The surface this binder covers is built around an exposed β-strand of a bacterial α/β-fold hydrolase, with largely hydrophobic patches on either side. The binder, a 65-residue miniprotein, lays a strand of its own alongside and rests a helix on each patch. All the structures and binding outcomes here are computed predictions, not experimental measurements.

Target sequence: MISYKTVQVNGLDIFYREAGSRSNPTLLLLHGFPTSSHMLRNLMRDLAPDHHLIAPDYPGFGYASFPAPDAFGYSFESLYRVVLGFTEAVGLGRFSMYIQDYGAPIGLRLASRHPHRVQAIISQSGNAYTEGL

Starting binder: GKKYTLLDLIRLANKPGVYIYDADDLTEEEVQEIARLVFSHRVYVFDSKGKLIYEATPDGVKKYN

The two are predicted to dock like this:
């Protein structure tokens, strides 16, 4: 069963999908562009029996807050900061990541700057891995 | 060598590492950059058929054929 939730991060509403028990290993799912966590729904169902899965929508995507560009400087750095805040807001400790497409520069920032929190990274069809770093 | 599906790689999520799938066009230089950036994790790169093609640390890249 996939649940649909929203949490506030730095004044933004961040929609997220969650599945599986929190007693299982956590897999943070980072969607690509221009999609949303909706693209991850089938993967989440397949993995739910043995993983805790959690997938936020970035600001400007899916059902997350969509601030105007002059109100929110859209960059891989600013999206990373929202995702970092999201992990704290929903109480994640140590986690692995599945990364799609342009989610890669976001997830690799997490791994580079918070290595003790990141177990494994699985990247598929990623782009711009080290952009801006 | 063994061919890994995406689900096989996700099940490795309990072991430290960076597992990059479907990356036939990733260059050795790019793999090295990633390995230096995420220096606490070993990097494994697989082609679109799930065959391991690179393994890397900050110290260098090993190519597989």
């Amino acid at each position: 069963m996939i649940s649909y939730k929203t949490v506030q991060v730095n004044g933004l509403d961040i929609f997220y999908r969650e599945a599986g028990s929190r007693s299982n290993p956590t897999l943070l799912l980072l969607h690509g562009f221009p999609t949303s966590s909706h693209m991850l729904r089938n993967l989440m169902r397949d993995l739910a029996p043995d993983h805790h899965l959690i997938a936020p929508d970035y600001p400007g995507f899916g059902y997350a807050s969509f601030p105007a560009p002059d109100a929110f400087g859209y960059s891989f750095e600013s999206l990373y900061r929202v995702v970092l805040g999201f992990t704290e807001a929903v109480g994640l400790g140590r986690f692995s990541m599945y990364i799609q497409d342009y989610g890669a520069p976001i997830g690799l920032r997490l791994a580079s700057r918070h290595p003790h929190r990141v177990q494994a990274i699985i990247s598929q069809s990623g782009n711009a891995y080290t952009e801006g770093l | 060598g063994k061919k890994y599906t995406l689900l096989d790689l996700i099940r490795l999520a309990n072991k430290p590492g960076v597992y990059i799938y479907d990356a036939d066009d990733l260059t050795e230089e790019e793999v090295q950059e990633i390995a230096r950036l995420v220096f606490s994790h070993r990097v494994y790169v697989f082609d679109s058929k799930g065959k391991l093609i690179y393994e890397a640390t900050p110290d260098g890249v090993k190519k597989y054929n």

Each mutant is made from the best design so far, the incumbent, and compared with it. Swaps are always in the binder.

## Mutant 1: G17A

Gly17, in the binder's strand, makes backbone hydrogen bonds with the target's Gln119 and Ile121. The alanine is favored by the calculation, and this mutant becomes the incumbent. Ala17 keeps only the pairing with Ile121, so contacts don't explain the gain. Replacing a flexible glycine may steady the strand.

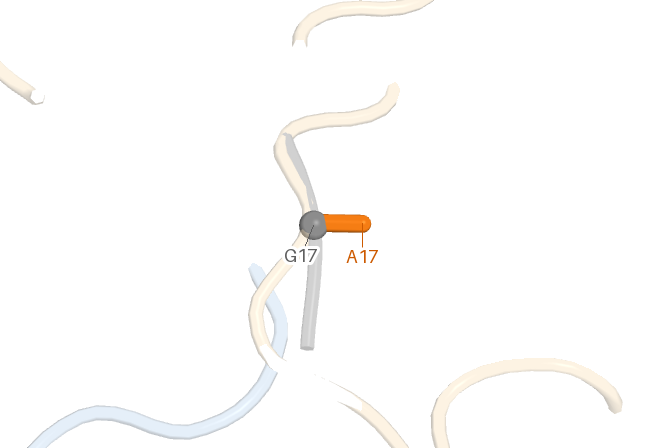
G17A, with no target residue near enough to draw; close-ups show old side chains in gray, new ones in orange and target residues in blue. Dashes in these pictures mark polar contacts in a single prediction; the text counts only contacts that most of the models share.

## Mutant 2: Y21A

Farther along the strand, Tyr21 pairs with the target's Ser123 and Ser125 and leans on Gln124. The mutant is predicted to bind worse and is dropped. Ala21 retains just the Ser123 pairing, suggesting that a longer side chain helps secure this end of the strand.

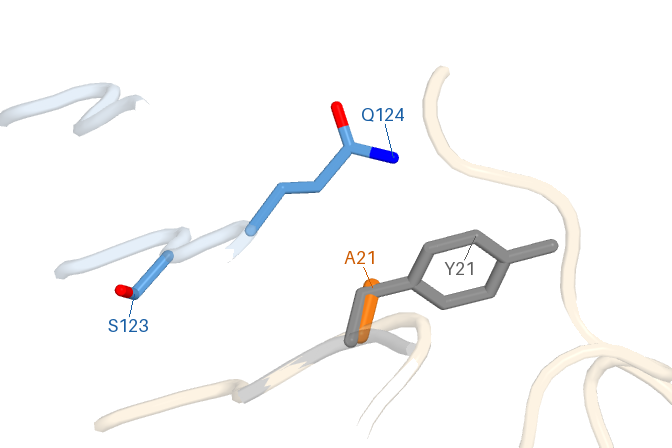
Y21A beside the target's Ser123 and Gln124.

## Mutant 3: A13N

Ala13, in the first helix, only grazes the target's Ser96, Ala120 and Ile122. With asparagine, the modelled interaction is essentially unchanged, so the incumbent stays. Asn13 is just as loosely engaged, apparently finding no firm partner for its amide.

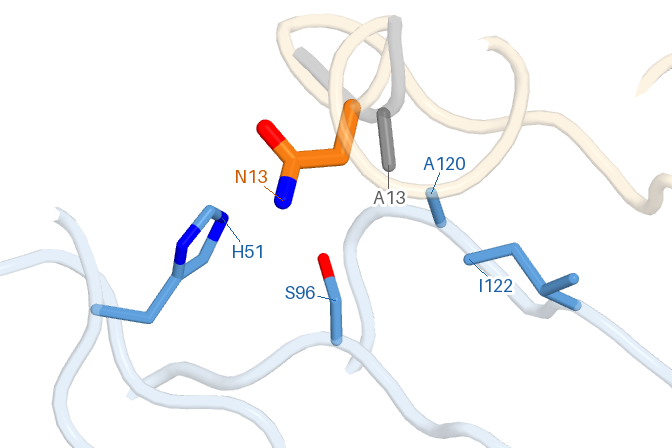
A13N near the target's His51, Ser96, Ala120 and Ile122.

## Mutant 4: I10Y/K15V

Ile10, in the same helix, sits against the target's Leu43, Leu47 and Ile122, while Lys15, in the following loop, skims Gln119 and Ala120. The calculation disfavors the pair. Tyr10 leaves Leu43 and Leu47 for the target's Leu27, His51 and Ala120, and hydrogen-bonds to Ser96. The binder's Leu6 also loses its packing. The bulky ring may unseat the helix, though Val15, still hardly in contact, could share the blame.

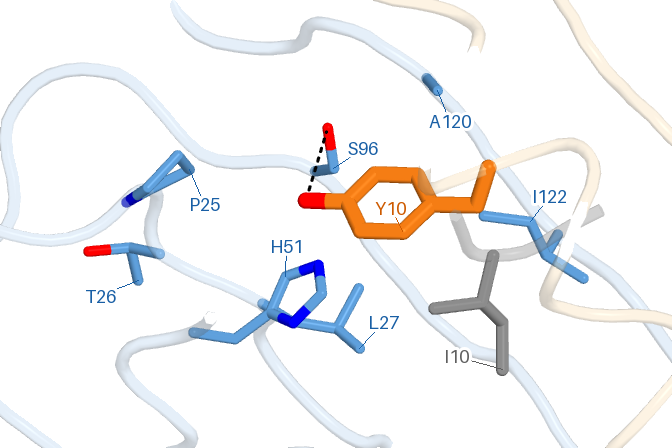
I10Y among the target's Leu27, His51, Ser96, Ala120 and Ile122.

## Mutant 5: V18Y/L26Y/I34W/H41Q

Val18 rests on the target's Ile121, Leu26 on Tyr129, and Ile34, in the second helix, on Leu108 and Tyr129. His41, in a loop, hydrogen-bonds to the target backbone at Val118 and Gln119. The modelled interaction gets weaker, and the set is discarded.

Tyr18 gains contacts and Tyr26 shifts to the target's Ser125, but Trp34 and Gln41 have no lasting partners. Losing the grip on Tyr129 and the bonds from position 41 could each contribute.

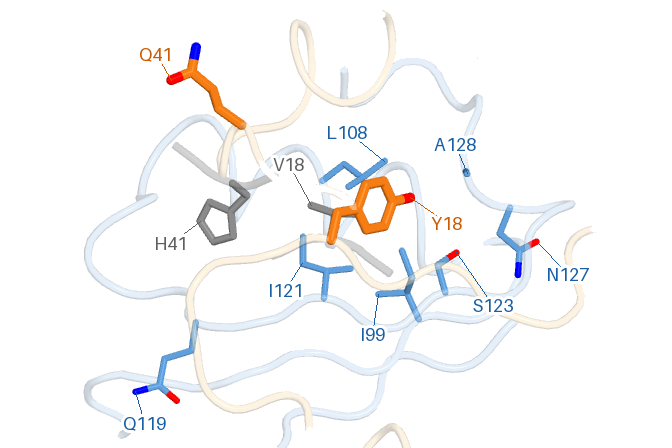
V18Y and H41Q, with target residues including Leu108, Gln119, Ile121 and Ser123.

## Mutant 6: L26F

The loop residue Leu26, which touches the target's Tyr129, now changes alone. Predicted binding holds about level, and leucine stays. Phe26 keeps Tyr129 and adds Ser125, so either hydrophobic side chain seems adequate.

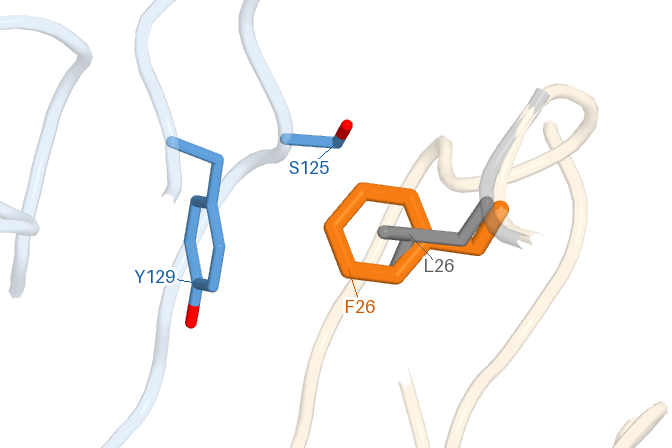
L26F with the target's Ser125 and Tyr129.

## Mutant 7: V18Y

This swap takes Val18, on the target's Ile121, by itself. The calculation has no real preference, and the incumbent stands. Tyr18 also reaches Leu108 and Ser123, but the binder's Leu26 slips off Tyr129, perhaps cancelling the benefit. Mutant 5's predicted loss therefore probably involved its other swaps.

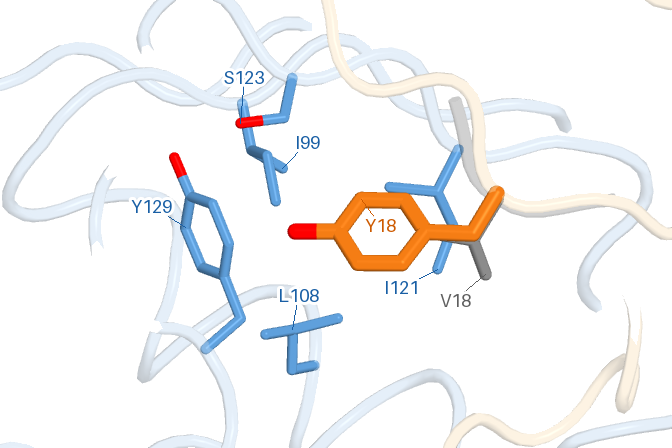
V18Y among the target's Ile99, Leu108, Ile121, Ser123 and Tyr129.

## Mutant 8: H41G

Glycine replaces His41, the hydrogen-bond partner of the target's Val118 and Gln119 backbone. This mutant is predicted to bind much worse and is set aside. Gly41 makes no persistent contact. The histidine likely anchors this edge of the interface, and glycine may also loosen the loop.

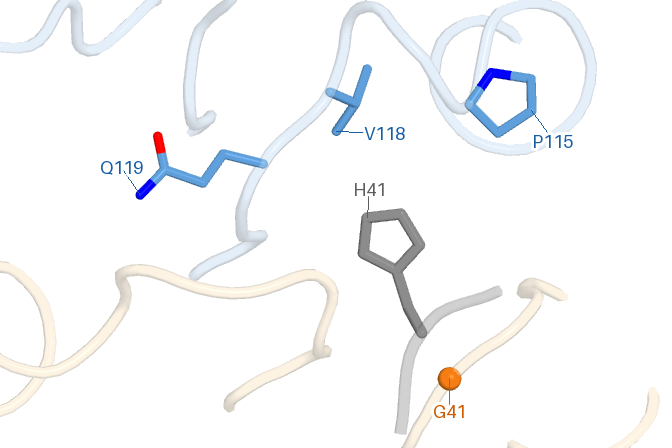
H41G opposite the target's Pro115, Val118 and Gln119.

## Mutant 9: N14H

Asn14, just past the first helix, only brushes the target's Gln119 in the incumbent. Histidine makes little difference to predicted binding and is not kept. It too stays at the fringe, near Gln119 and Ala120, where the side chain seems to matter little.

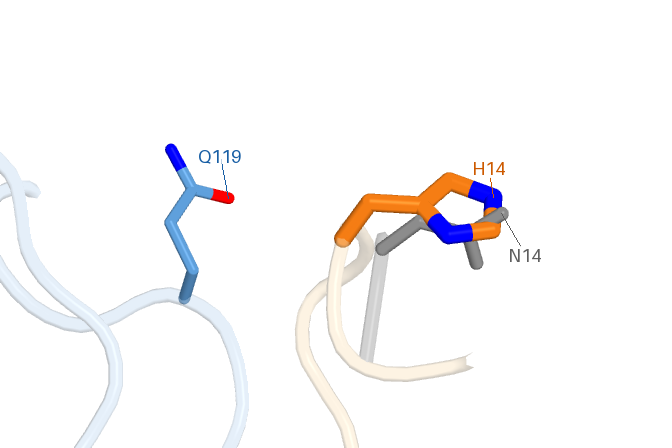
N14H next to the target's Gln119.

## Mutant 10: Y21R/S40E

Tyr21 lies on the target's Gln124 and pairs with Ser123 and Ser125; Ser40, in a loop, scarcely reaches Pro115. The modelled interaction gets much stronger, making this the new incumbent.

Arg21 keeps the Ser123 pairing, lies against Ile122 and hydrogen-bonds to Gln124, while Glu40 settles on Pro115. Arginine's long hydrocarbon stem and polar tip plausibly suit that mixed surface, although the swaps share the credit.

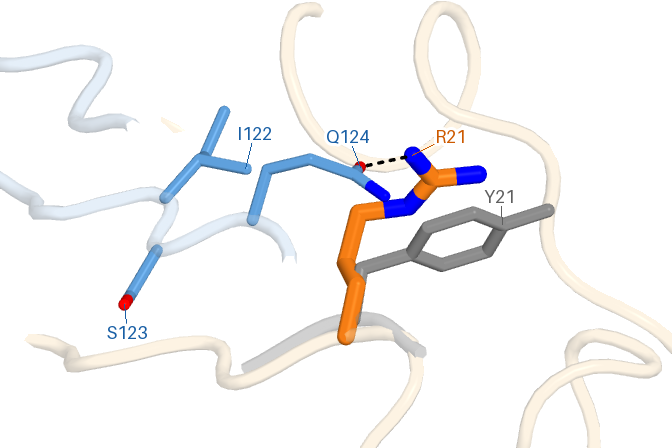
Y21R with the target's Ile122, Ser123 and Gln124.

## Mutant 11: L7K/A13L/Y19F/H41K

Leu7 lightly touches the target's Leu47, and Ala13 has only glancing contacts around Ala120. Tyr19 pairs with Ile121 and Ser123 and covers Ile122. His41 lies on Pro115 and Val118, bonding to the backbone of Val118 and Gln119. The combination is predicted to bind better and takes over as incumbent.

Leu13 now nestles against the target's Leu27, Ala120 and Ile122. Lys41 hydrogen-bonds to the backbone of Pro115 and Val118, Phe19 preserves the tyrosine's contacts, and Lys7 has no steady partner. Fuller hydrophobic packing at 13 is an appealing explanation, but no swap is isolated.

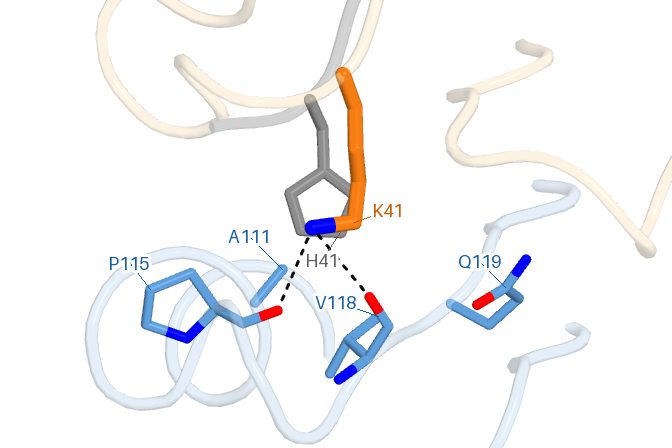
H41K near the target's Ala111, Pro115, Val118 and Gln119.

## Mutant 12: I20H

Ile20 projects from the binder's strand onto the target's Tyr129. Histidine is strongly disfavored by the calculation, so isoleucine remains. The mutant has no reliably modelled binding position, and thus no contacts to interpret. A polar ring may fit this hydrophobic spot poorly or disturb the binder's own fold.

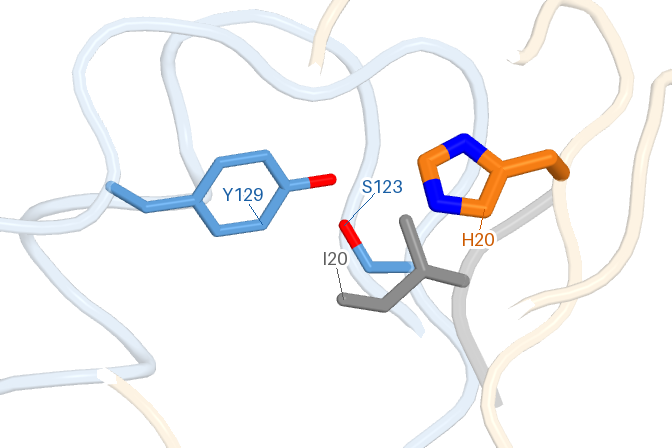
I20H overlaid on the incumbent's pose, with the target's Ser123 and Tyr129.

## Mutant 13: E40L

In the incumbent, Glu40 makes only light contact with the target's Pro115 and His116. Leucine leaves predicted binding about where it was and is not adopted. Leu40 rests on Pro115. The negative charge thus looks dispensable, hinting that Arg21 mattered more in mutant 10.

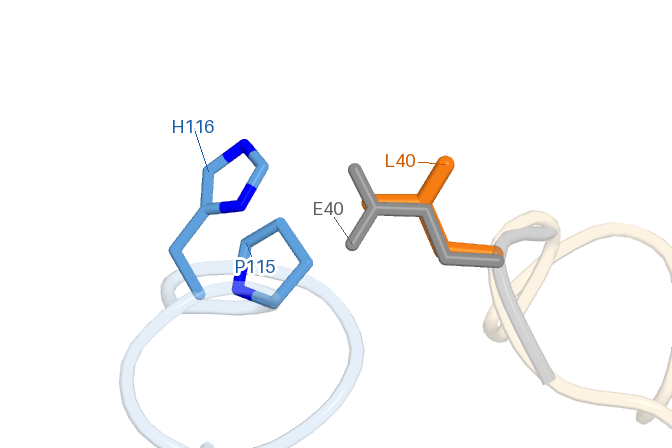
E40L beside the target's Pro115 and His116.

## Mutant 14: L13A/F19K

Leu13 contacts the target's Leu27, Ala120 and Ile122, while Phe19 covers Ile122 and pairs with Ile121 and Ser123. Predicted binding gets far worse, and the incumbent is retained. The calculation cannot place this mutant with confidence. Earlier designs tolerated Ala13, so suspicion falls on Lys19, which would bring a charge into a hydrophobic cluster, though it is not tested alone.

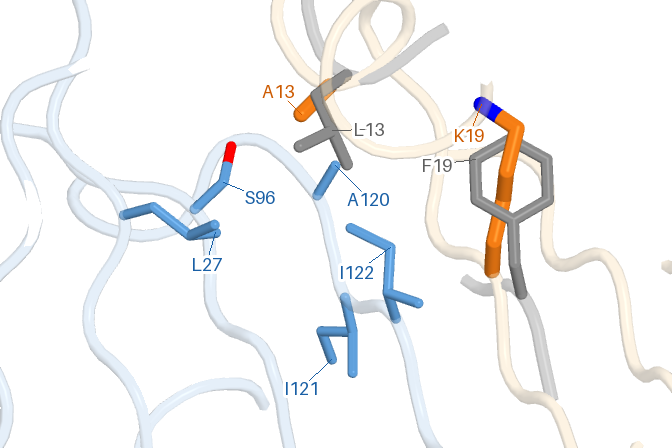
L13A/F19K with the target's Leu27, Ser96, Ala120, Ile121 and Ile122.

## Mutant 15: L37Y

Leu37, in the second helix, leans on the target's Thr130 and Leu133. The calculation rates tyrosine about equal, so leucine stays. Tyr37 keeps Leu133 and spreads onto Leu108, Arg109 and Ser112. Meanwhile the binder's Leu26 loses Tyr129 and its Glu33 loses a hydrogen bond to Thr130, which may offset the gains.

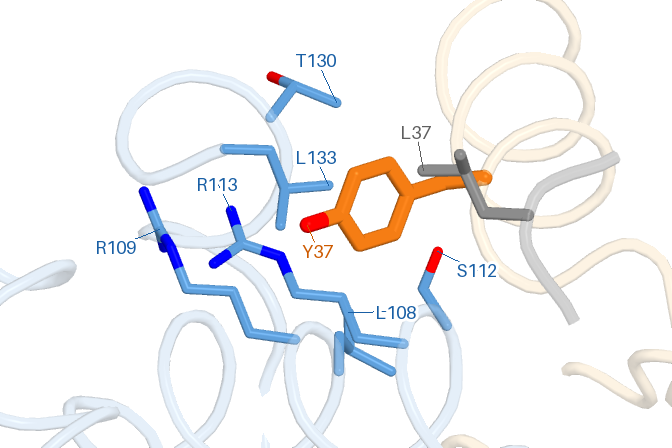
L37Y among the target's Leu108, Arg109, Ser112, Thr130 and Leu133.

## Mutant 16: V18I

Val18, still against the target's Ile121, is lengthened by a carbon. The modelled interaction hardly changes, and the swap is not carried forward. Ile18 touches the same partner, which valine apparently covers well enough.

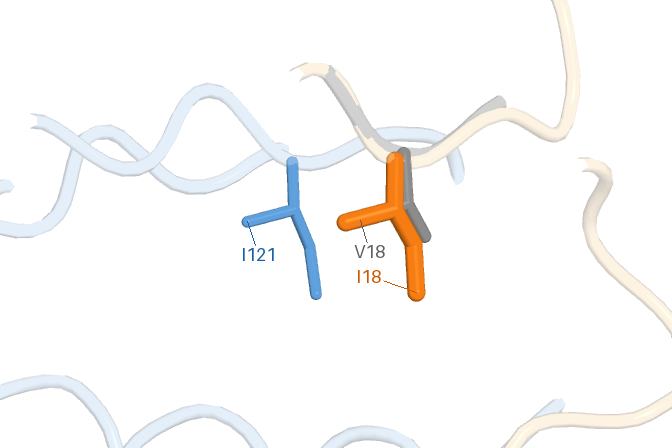
V18I against the target's Ile121.

## What this target wants

The best design is mutant 11, carrying L7K/A13L/G17A/Y19F/Y21R/S40E/H41K. It is predicted to bind far better than the starting binder, with a confidently modelled interface.

Final binder: GKKYTLKDLIRLLNKPAVFIRDADDLTEEEVQEIARLVFEKRVYVFDSKGKLIYEATPDGVKKYN

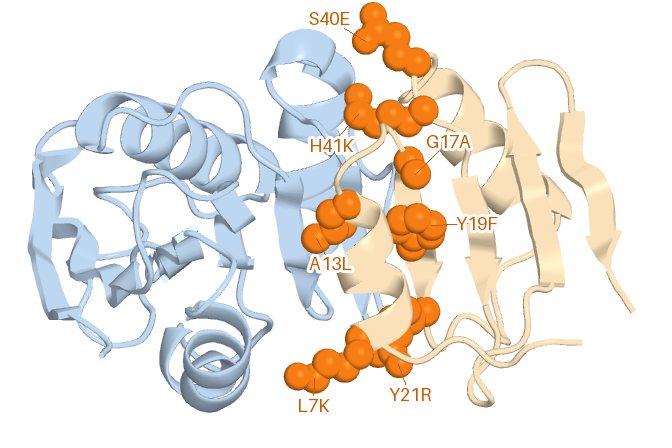
The final complex, with the target pale blue, the binder pale orange and side chains changed from the start as orange spheres.

The predictions favor a binder strand, residues 17 to 21, paired with the target's backbone from Ile121 to Ser125. Alanine is preferred to glycine at 17, and position 21 seems to want a long side chain that reaches Gln124, with arginine in the best design.

Hydrophobic packing flanks that strand. The binder's Leu6, Ile10, Leu13 and Phe19 gather around the target's Ile122, while its Ile20, Leu26 and Ile34 cover Tyr129. At position 41, the predictions favor histidine or lysine, which can donate hydrogen bonds to the target backbone around Val118.

The calculations argue against histidine at 20, alanine at 21 and glycine at 41. Less certainly, since these came with other swaps, they discourage lysine at 19, glutamine at 41 and large aromatics at 10 and 34. Extra bulk at 18, 26 or 37 is tolerated but brings no predicted gain.